Mutants of a minibinder against an Ideonella response regulator

The target is a response regulator transcription factor from an unclassified Ideonella.

Target sequence: MSTAVVLAPSILVVDARAAYRTHSACLIRNRWPDARIHEASDAAGALVEAAEGTTDLVLIDLPHEAGLALVQRLRESQPKCHMALLADAPTATQTRQAAAAQVSLFNKPVTGDVIDQVLALVGWDD

Starting binder sequence: SSSIAEERVKKYSERGDEVLKKASREALERIDRALEENPDAEFKKAVLDGDMAAFKFGDGGKDLYFFLIREGDEWRLKDIILDRKR

The two are predicted to dock like this:
């Protein structure tokens, strides 16, 4: 069964730290130049941005509890949206919580390889 | 010492200049080489958040980014990314 590739996906990057958010956006655009990249600095902003149109992928780098809460809200409002949660040295409890929420968890630091794995959620291929 | 990046940044960003003054020699050499390869790129801004600094240069057709990460008292180069505008 072949998976349909999302052409020119809408991608939302959520991170309060502007330098890190810019880095992630640049890595994404370098790999998928046609991607429409939007940014938010917190969960409330992310929900507003996601509601303004179709969002294919949300990359979330927020504190764990806030990140999981955002995942739950997005599943309710954007059921076709793919989500990736970034973590720095997650505890076993945090890992189990992400698994229970059925959200993909990726370890920081953010690298090109991490971004490759995140983009694969929406069918990106080299 | 004298760096292309430092000279272009210090005119517009004191915080950016402070980062570059503490950058490793390898980082400055790689950044300066990238600037020599993109001579029309002008400094646009620097953003600092905790342990990461992002420097944006651009010429209207492309943006050139330098990302540095602080390791102790030294800033090391994490990525150089060229982003072409369409």
């Amino acid at each position: 069964m072949s998976t349909a590739v999302v052409l020119a996906p809408s991608i939302l990057v959520v991170d309060a730290r502007a330098a890190y958010r810019t880095h992630s956006a640049c890595l994404i655009r370098n790999r998928w130049p046609d991607a429409r990249i939007h940014e938010a600095s917190d969960a409330a902003g992310a929900l507003v941005e996601a509601a303004e149109g179709t969002t294919d992928l949300v990359l979330i780098d927020l504190p764990h509890e806030a990140g999981l809460a955002l995942v739950q809200r997005l599943r309710e409002s954007q059921p076709k949206c793919h989500m990736a949660l970034l973590a720095d040295a997650p505890t076993a409890t945090q890992t189990r919580q992400a698994a229970a929420a059925q959200v993909s968890l990726f370890n920081k630091p953010v690298t090109g390889d991490v971004i490759d794995q995140v983009l694969a959620l929406v069918g990106w291929d080299d | 010492s004298s760096s292309i990046a430092e000279e272009r940044v210090k005119k517009y960003s004191e915080r950016g200049d402070e980062v570059l003054k503490k950058a490793s020699r390898e980082a400055l050499e790689r950044i300066d080489r990238a600037l020599e390869e993109n001579p029309d790129a002008e400094f646009k801004k620097a953003v600092l958040d905790g342990d990461m600094a992002a420097f944006k240069f651009g010429d209207g057709g492309k943006d050139l980014y330098f990302f540095l990460i602080r390791e102790g008292d030294e800033w090391r180069l994490k990525d150089i990314i060229l982003d072409r505008k369409r």

All structures and changes in binding described here are predictions, not measurements.

1. The binder is modified by V47->I, and its predicted affinity for the target rises. V47, on strand 1, rests against target A18 and A19. Isoleucine keeps both contacts and also reaches target T22, although binder A54 loses its packing against target A19. The extra carbon probably covers more of the target helix while preserving the β-branched shape that suits a strand. This mutant becomes the baseline.

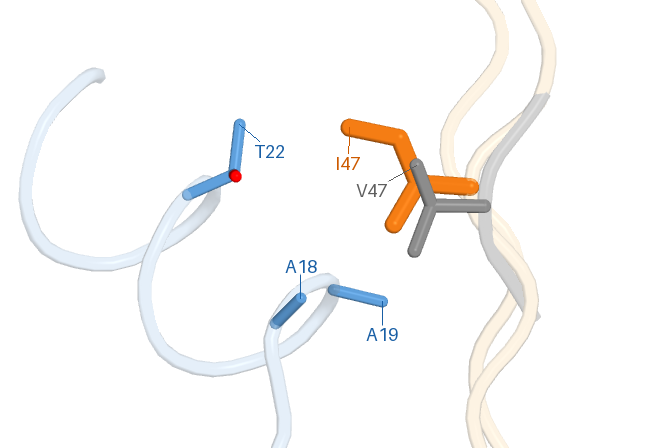
V47->I beside target A18, A19 and T22, with the old side chain in gray, the new one in orange and target residues in blue. Dashes in these pictures mark polar contacts in a single prediction; the text goes by what most predictions agree on, which may be fewer bonds.

2. Mutation D83->R registers as a fall in predicted affinity. D83, on strand 4, forms a salt bridge with target R29. Arginine still lies against that residue but brings two positive charges together, so the likely cause is an attraction turned into a repulsion. The baseline is unchanged.

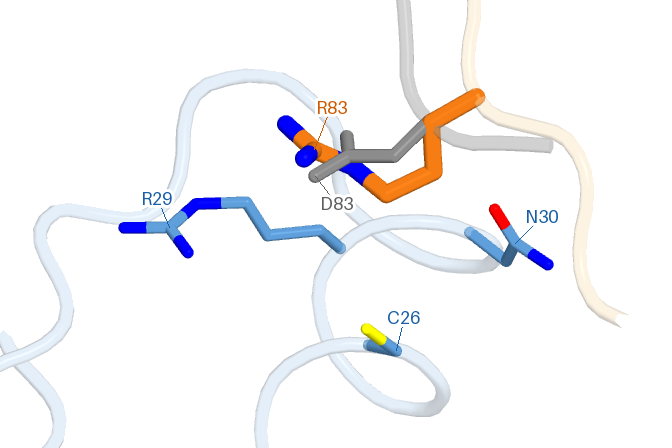
D83->R with target C26, R29 and N30.

3. If D49->M + I81->R is introduced, the baseline is expected to remain by far the better binder. D49, on strand 1, contacts target R17, A18 and A19 and hydrogen-bonds to the backbone of both alanines. I81, on strand 4, sits against target C26, L27 and N30. The mutant cannot be placed reliably on the target. A methionine side chain is a poor hydrogen-bond acceptor, and arginine brings charge to a largely nonpolar patch, but their effects cannot be separated.

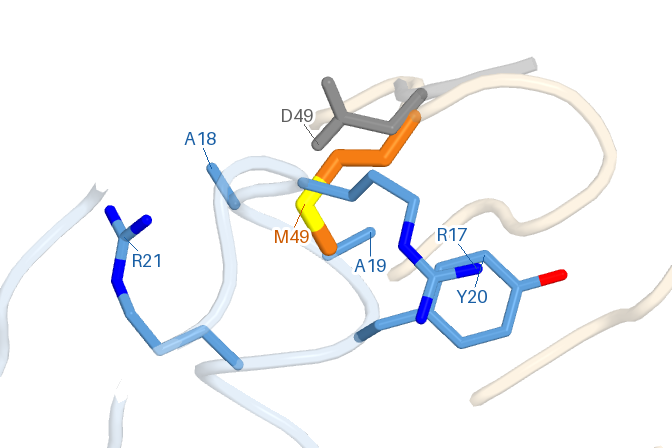
D49->M laid onto the baseline pose, with target residues R17 to R21.

4. On this prediction, F67->N makes binding much weaker. F67, on strand 3, lies across target T22, H23 and C26, on successive turns of the helix. No dependable binding geometry emerges for the mutant. Asparagine is presumably too small and polar to replace the broad surface of the ring, and F67 is retained.

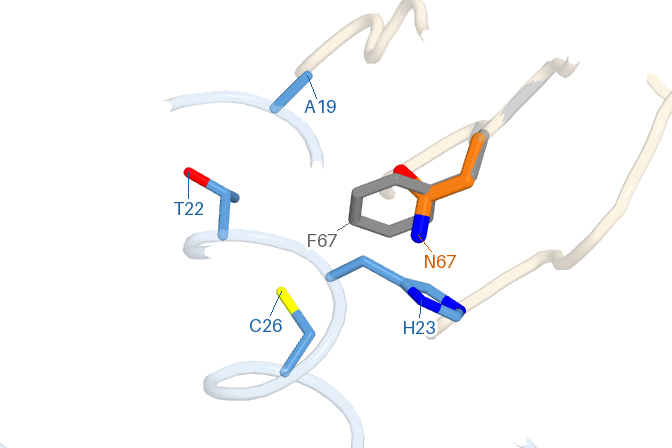
F67->N superimposed on the baseline pose, with target A19, T22, H23 and C26.

5. When D79->Q is modeled, the complex is strongly destabilized. D79, on strand 4, both touches target H23 and hydrogen-bonds to it. The mutant's position on the target is uncertain, so its contacts cannot be assigned. Glutamine can also form hydrogen bonds, but it is longer and neutral, which suggests that the reach or charge of aspartate matters beside this histidine.

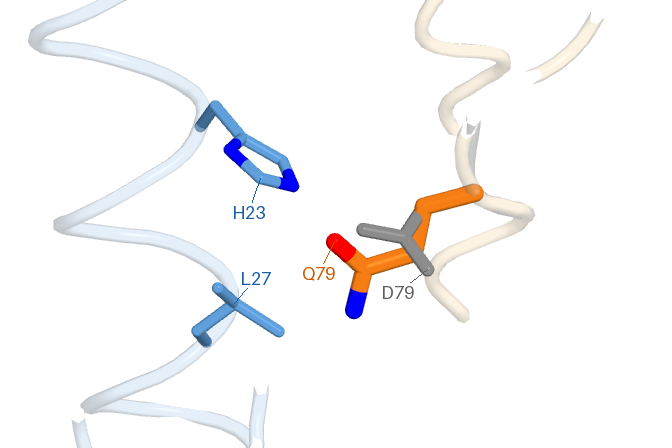
D79->Q laid onto the baseline pose, with target H23 and L27.

6. The M52->F mutant is dropped, as it is predicted to bind far worse. M52, on strand 2, fits among target A19, Y20 and H23. With phenylalanine, the model settles on no trustworthy arrangement of the complex. Both residues are hydrophobic, so shape is the more plausible explanation: a flexible methionine can adapt to a space that may not admit a rigid ring.

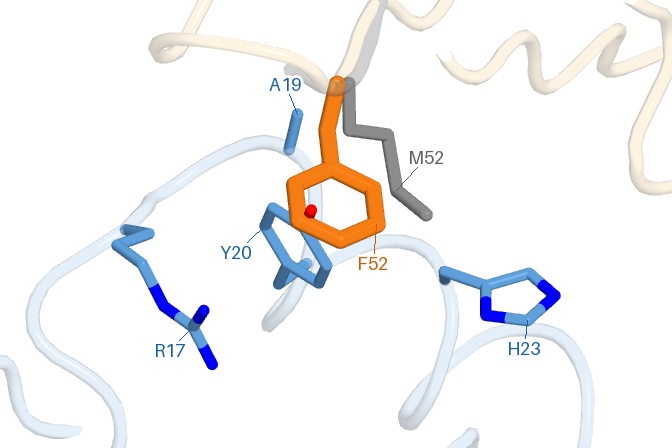
M52->F overlaid on the baseline pose, with target R17, A19, Y20 and H23.

7. The binder is altered by D83->L, and its computed affinity rises. The salt bridge to target R29 is lost, but leucine stays against that residue and adds contacts with target C26 and N30. The wider packing apparently outweighs the charge pair, as can happen when a salt bridge competes with water. The new baseline carries V47->I + D83->L.

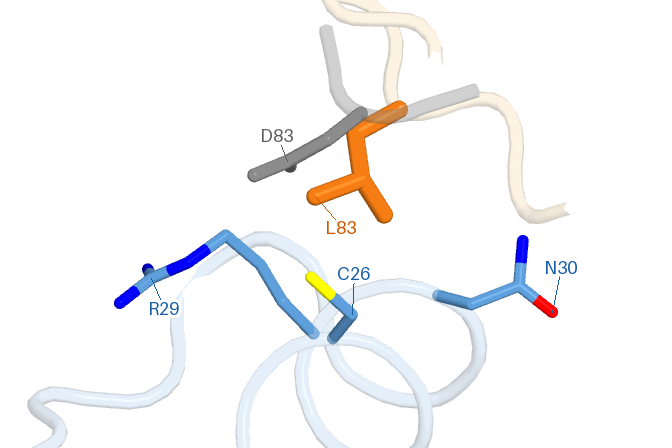
D83->L with target C26, R29 and N30.

8. Mutation F67->D registers as a large drop in predicted affinity. It removes the ring that covers target T22, H23 and C26, and the mutant has no well-defined placement. Aspartate is small and carries a charge that is costly to bury. Since neutral asparagine also fares badly, the loss of the large nonpolar side chain is the likely common cause.

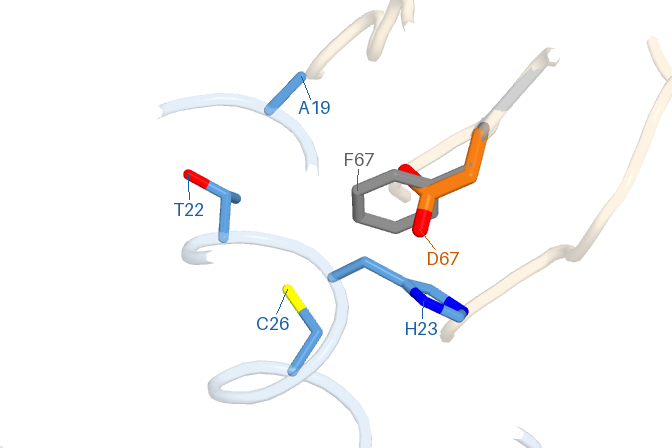
F67->D laid onto the baseline pose, with target A19, T22, H23 and C26.

9. If D79->R is made, the baseline is predicted to be much the better binder. Arginine still hydrogen-bonds to target H23, but its packing moves from that histidine to target L27. A hydrogen bond alone therefore seems insufficient. Together with the glutamine result, this points to a preference for a short, acidic side chain at binder position 79.

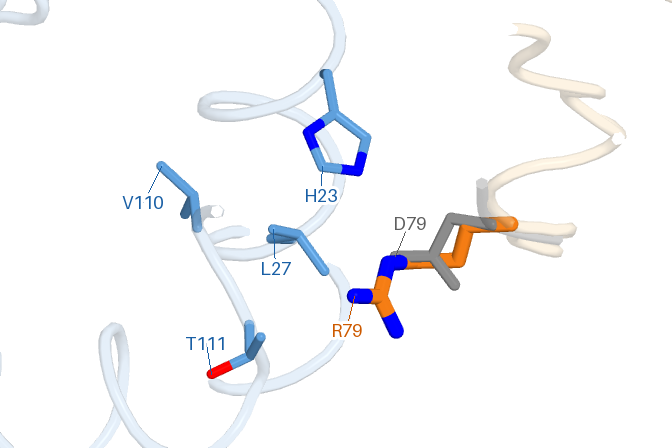
D79->R with target H23, L27, V110 and T111.

10. On this prediction, D49->Y + I81->W makes binding far weaker. Y49 touches only target R17, giving up the contacts and backbone hydrogen bonds with target A18 and A19. W81 meets target C26, L27 and N30, as isoleucine does, while binder K78 loses contact with target H23. The losses at position 49, the bulk at position 81 or both may be responsible, and neither mutation is kept.

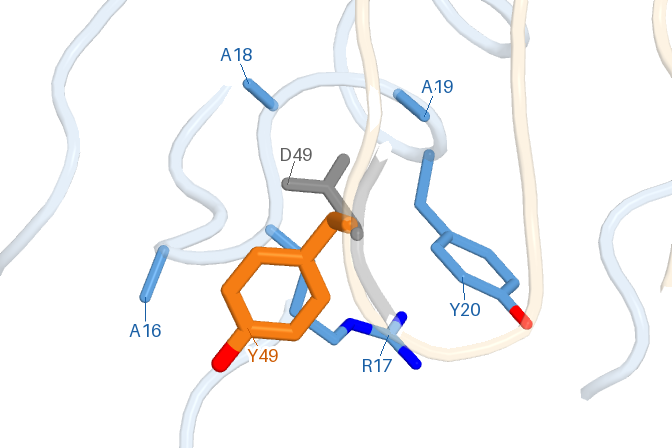
D49->Y with target residues A16 to Y20.

11. When D49->N is modeled, the stability of the complex is essentially unaffected. Asparagine reproduces the contacts with target R17, A18 and A19 and both backbone hydrogen bonds. The negative charge thus appears dispensable, even beside target R17. With no clear gain, the baseline keeps D49.

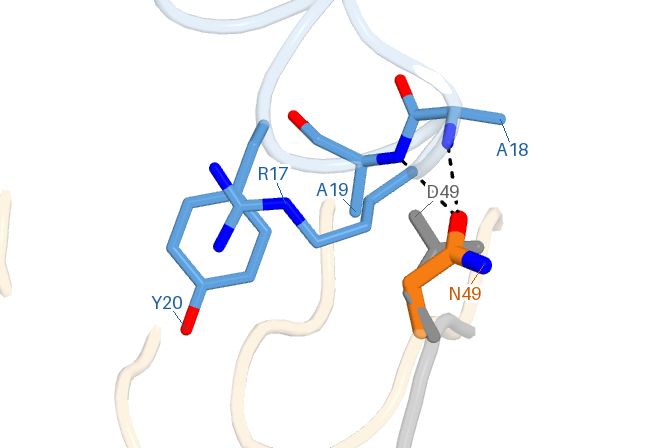
D49->N with target R17, A18, A19 and Y20.

12. The D49->P + D79->L mutant is set aside, with much poorer predicted binding and no reliable bound structure. Neither new side chain can hydrogen-bond as the aspartates do, D49 to the backbone of target A18 and A19, and D79 to target H23. Proline may also distort strand 1. The other mutations of D79 suggest that its loss could suffice, but this pair does not isolate it.

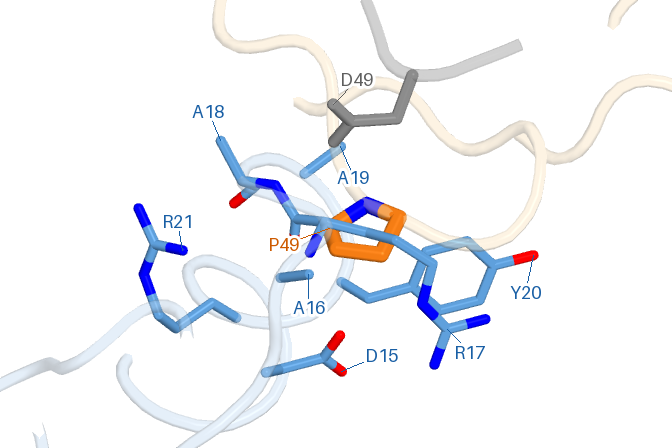
D49->P superimposed on the baseline pose, with target residues D15 to R21.

13. The binder is modified by A54->I + I81->W, and its predicted affinity falls sharply. A54, on strand 2, only grazes target A19, whereas isoleucine meets target A19, T22 and H23. W81 keeps target L27 and N30 but loses C26. Elsewhere, binder D63 gains a salt bridge and binder R84 a backbone hydrogen bond, both with target R29, and binder R86 reaches target D34. Meanwhile, binder D51 loses its hydrogen bond to target Y20, and binder F67 and K78 lose contact with target T22 and H23, respectively. The added bulk may disturb the central fit in a way that new peripheral contacts cannot repay, although neither mutation can be blamed alone.

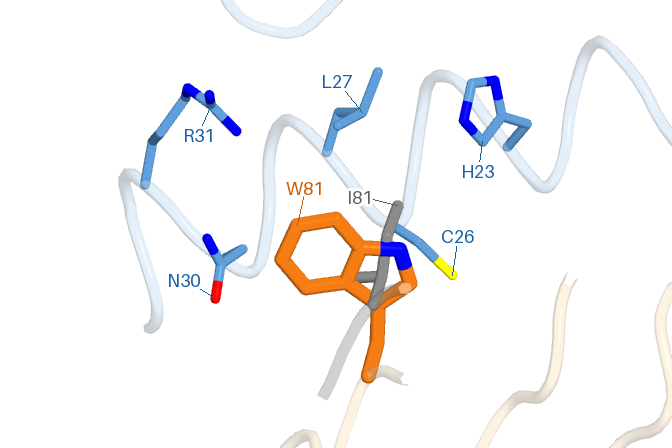
I81->W with target H23, C26, L27, N30 and R31.

14. The pair E6->I + K78->W registers as a rise in predicted affinity. Binder position 6, on helix 1, makes no consistent target contact before or after. K78, on strand 4, touches target H23 and hydrogen-bonds to the backbone of target V110. Tryptophan gives up that bond and lies against target H23 and P109, whose rings are natural partners for an aromatic side chain. The contacts make W78 the more likely contributor, but an indirect effect of I6 is not excluded. Both mutations join the baseline.

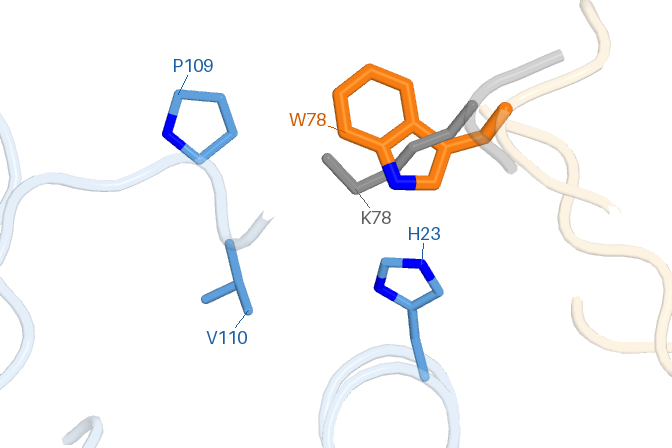
K78->W with target H23, P109 and V110.

15. If D49->E is introduced, the baseline is expected to be roughly matched. The longer glutamate only brushes target A18, losing the contacts with target R17 and A19 and both backbone hydrogen bonds. The contacts do not explain the unchanged outcome, which suggests that these bonds are not essential in this baseline. D49 stays.

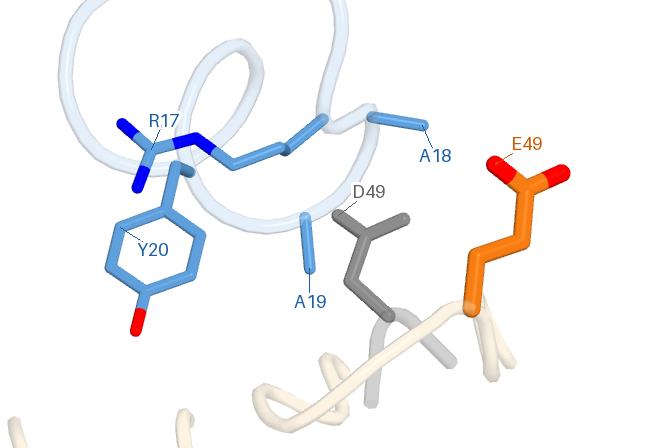
D49->E with target R17, A18, A19 and Y20.

16. On this prediction, W78->R + L83->D makes binding much weaker. R78 leaves target H23 and P109 and makes only glancing contact with target Y20. The binder shifts, and D83 meets target L27 and forms a salt bridge with target R31, in place of leucine's contacts with target C26, R29 and N30. Binder D49 and D51 gain salt bridges to target R17, and D49 adds a backbone hydrogen bond to it. However, binder I47 and D49 lose their packing against target A18 and A19, respectively, and D51 loses its hydrogen bond to target Y20. The new charge pairs apparently cannot replace the nonpolar packing that the two mutations remove together.

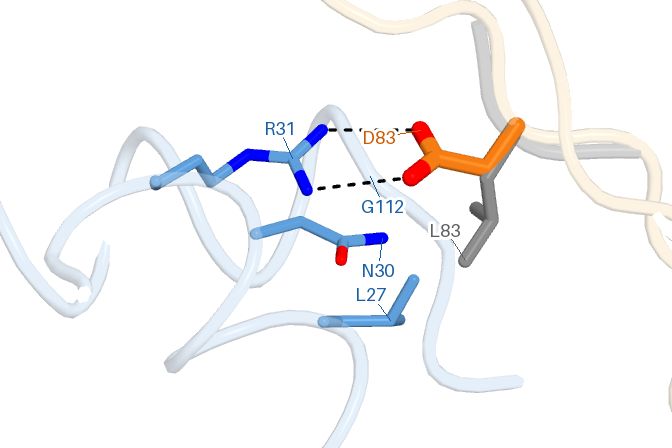
L83->D with the baseline binder laid onto the mutant's pose, showing target L27, N30, R31 and G112.

17. When L83->A is modeled, the complex is destabilized. Leucine spans target C26, R29 and N30, whereas alanine scarcely reaches R29. Nonpolar character alone seems insufficient here, since the side chain must also be long enough to meet the helix. L83 is retained.

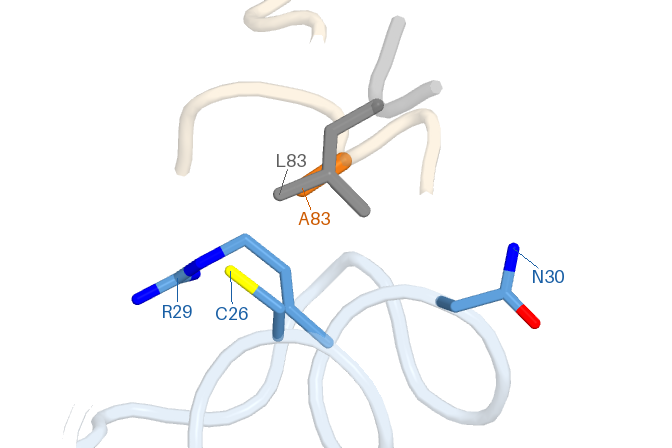
L83->A with target C26, R29 and N30.

The best design overall is mutant 14, which carries E6->I + V47->I + K78->W + D83->L and is predicted to bind far better than the starting design.

Final binder sequence: SSSIAIERVKKYSERGDEVLKKASREALERIDRALEENPDAEFKKAILDGDMAAFKFGDGGKDLYFFLIREGDEWRLWDIILLRKR

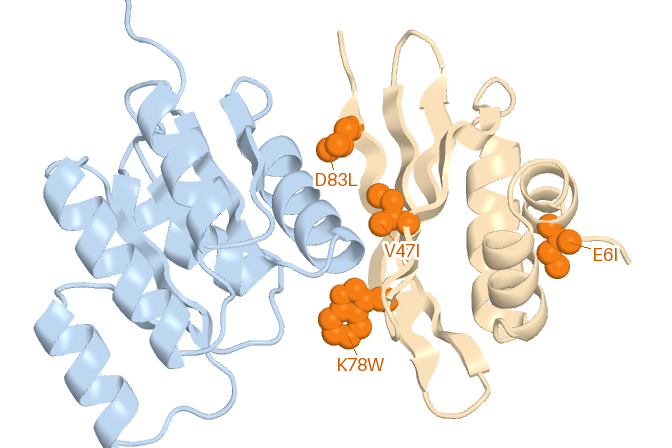
The final complex, with the target in pale blue, the binder in pale orange and side chains that differ from the start as orange spheres.

The predictions favor a binder whose sheet lays closely fitting, mostly nonpolar side chains along the target helix from A18 to N30. At the center of this confidently modeled interface, binder F67 covers target T22, H23 and C26, flexible M52 meets target A19 and Y20, and short, acidic D79 hydrogen-bonds to target H23. Every replacement tried at these three positions carries a large predicted cost. On either side, the favored binder residues are aliphatic and long enough to reach the helix, with isoleucine at 47 and leucine at 83. Binder W78 extends the packing to target P109, although its benefit is seen only together with I6.

Binder position 49 tolerates aspartate, asparagine or glutamate. Isoleucine remains the safest choice at 81, though its replacements are tested only in pairs. Binder Y65 contacts target T22 and C26, and binder D51 hydrogen-bonds to target Y20, but neither is varied. The predictions argue against small polar residues at binder position 67, phenylalanine at 52, longer side chains at 79, added bulk at 54 and 81 together, and a charged or very small residue at 83.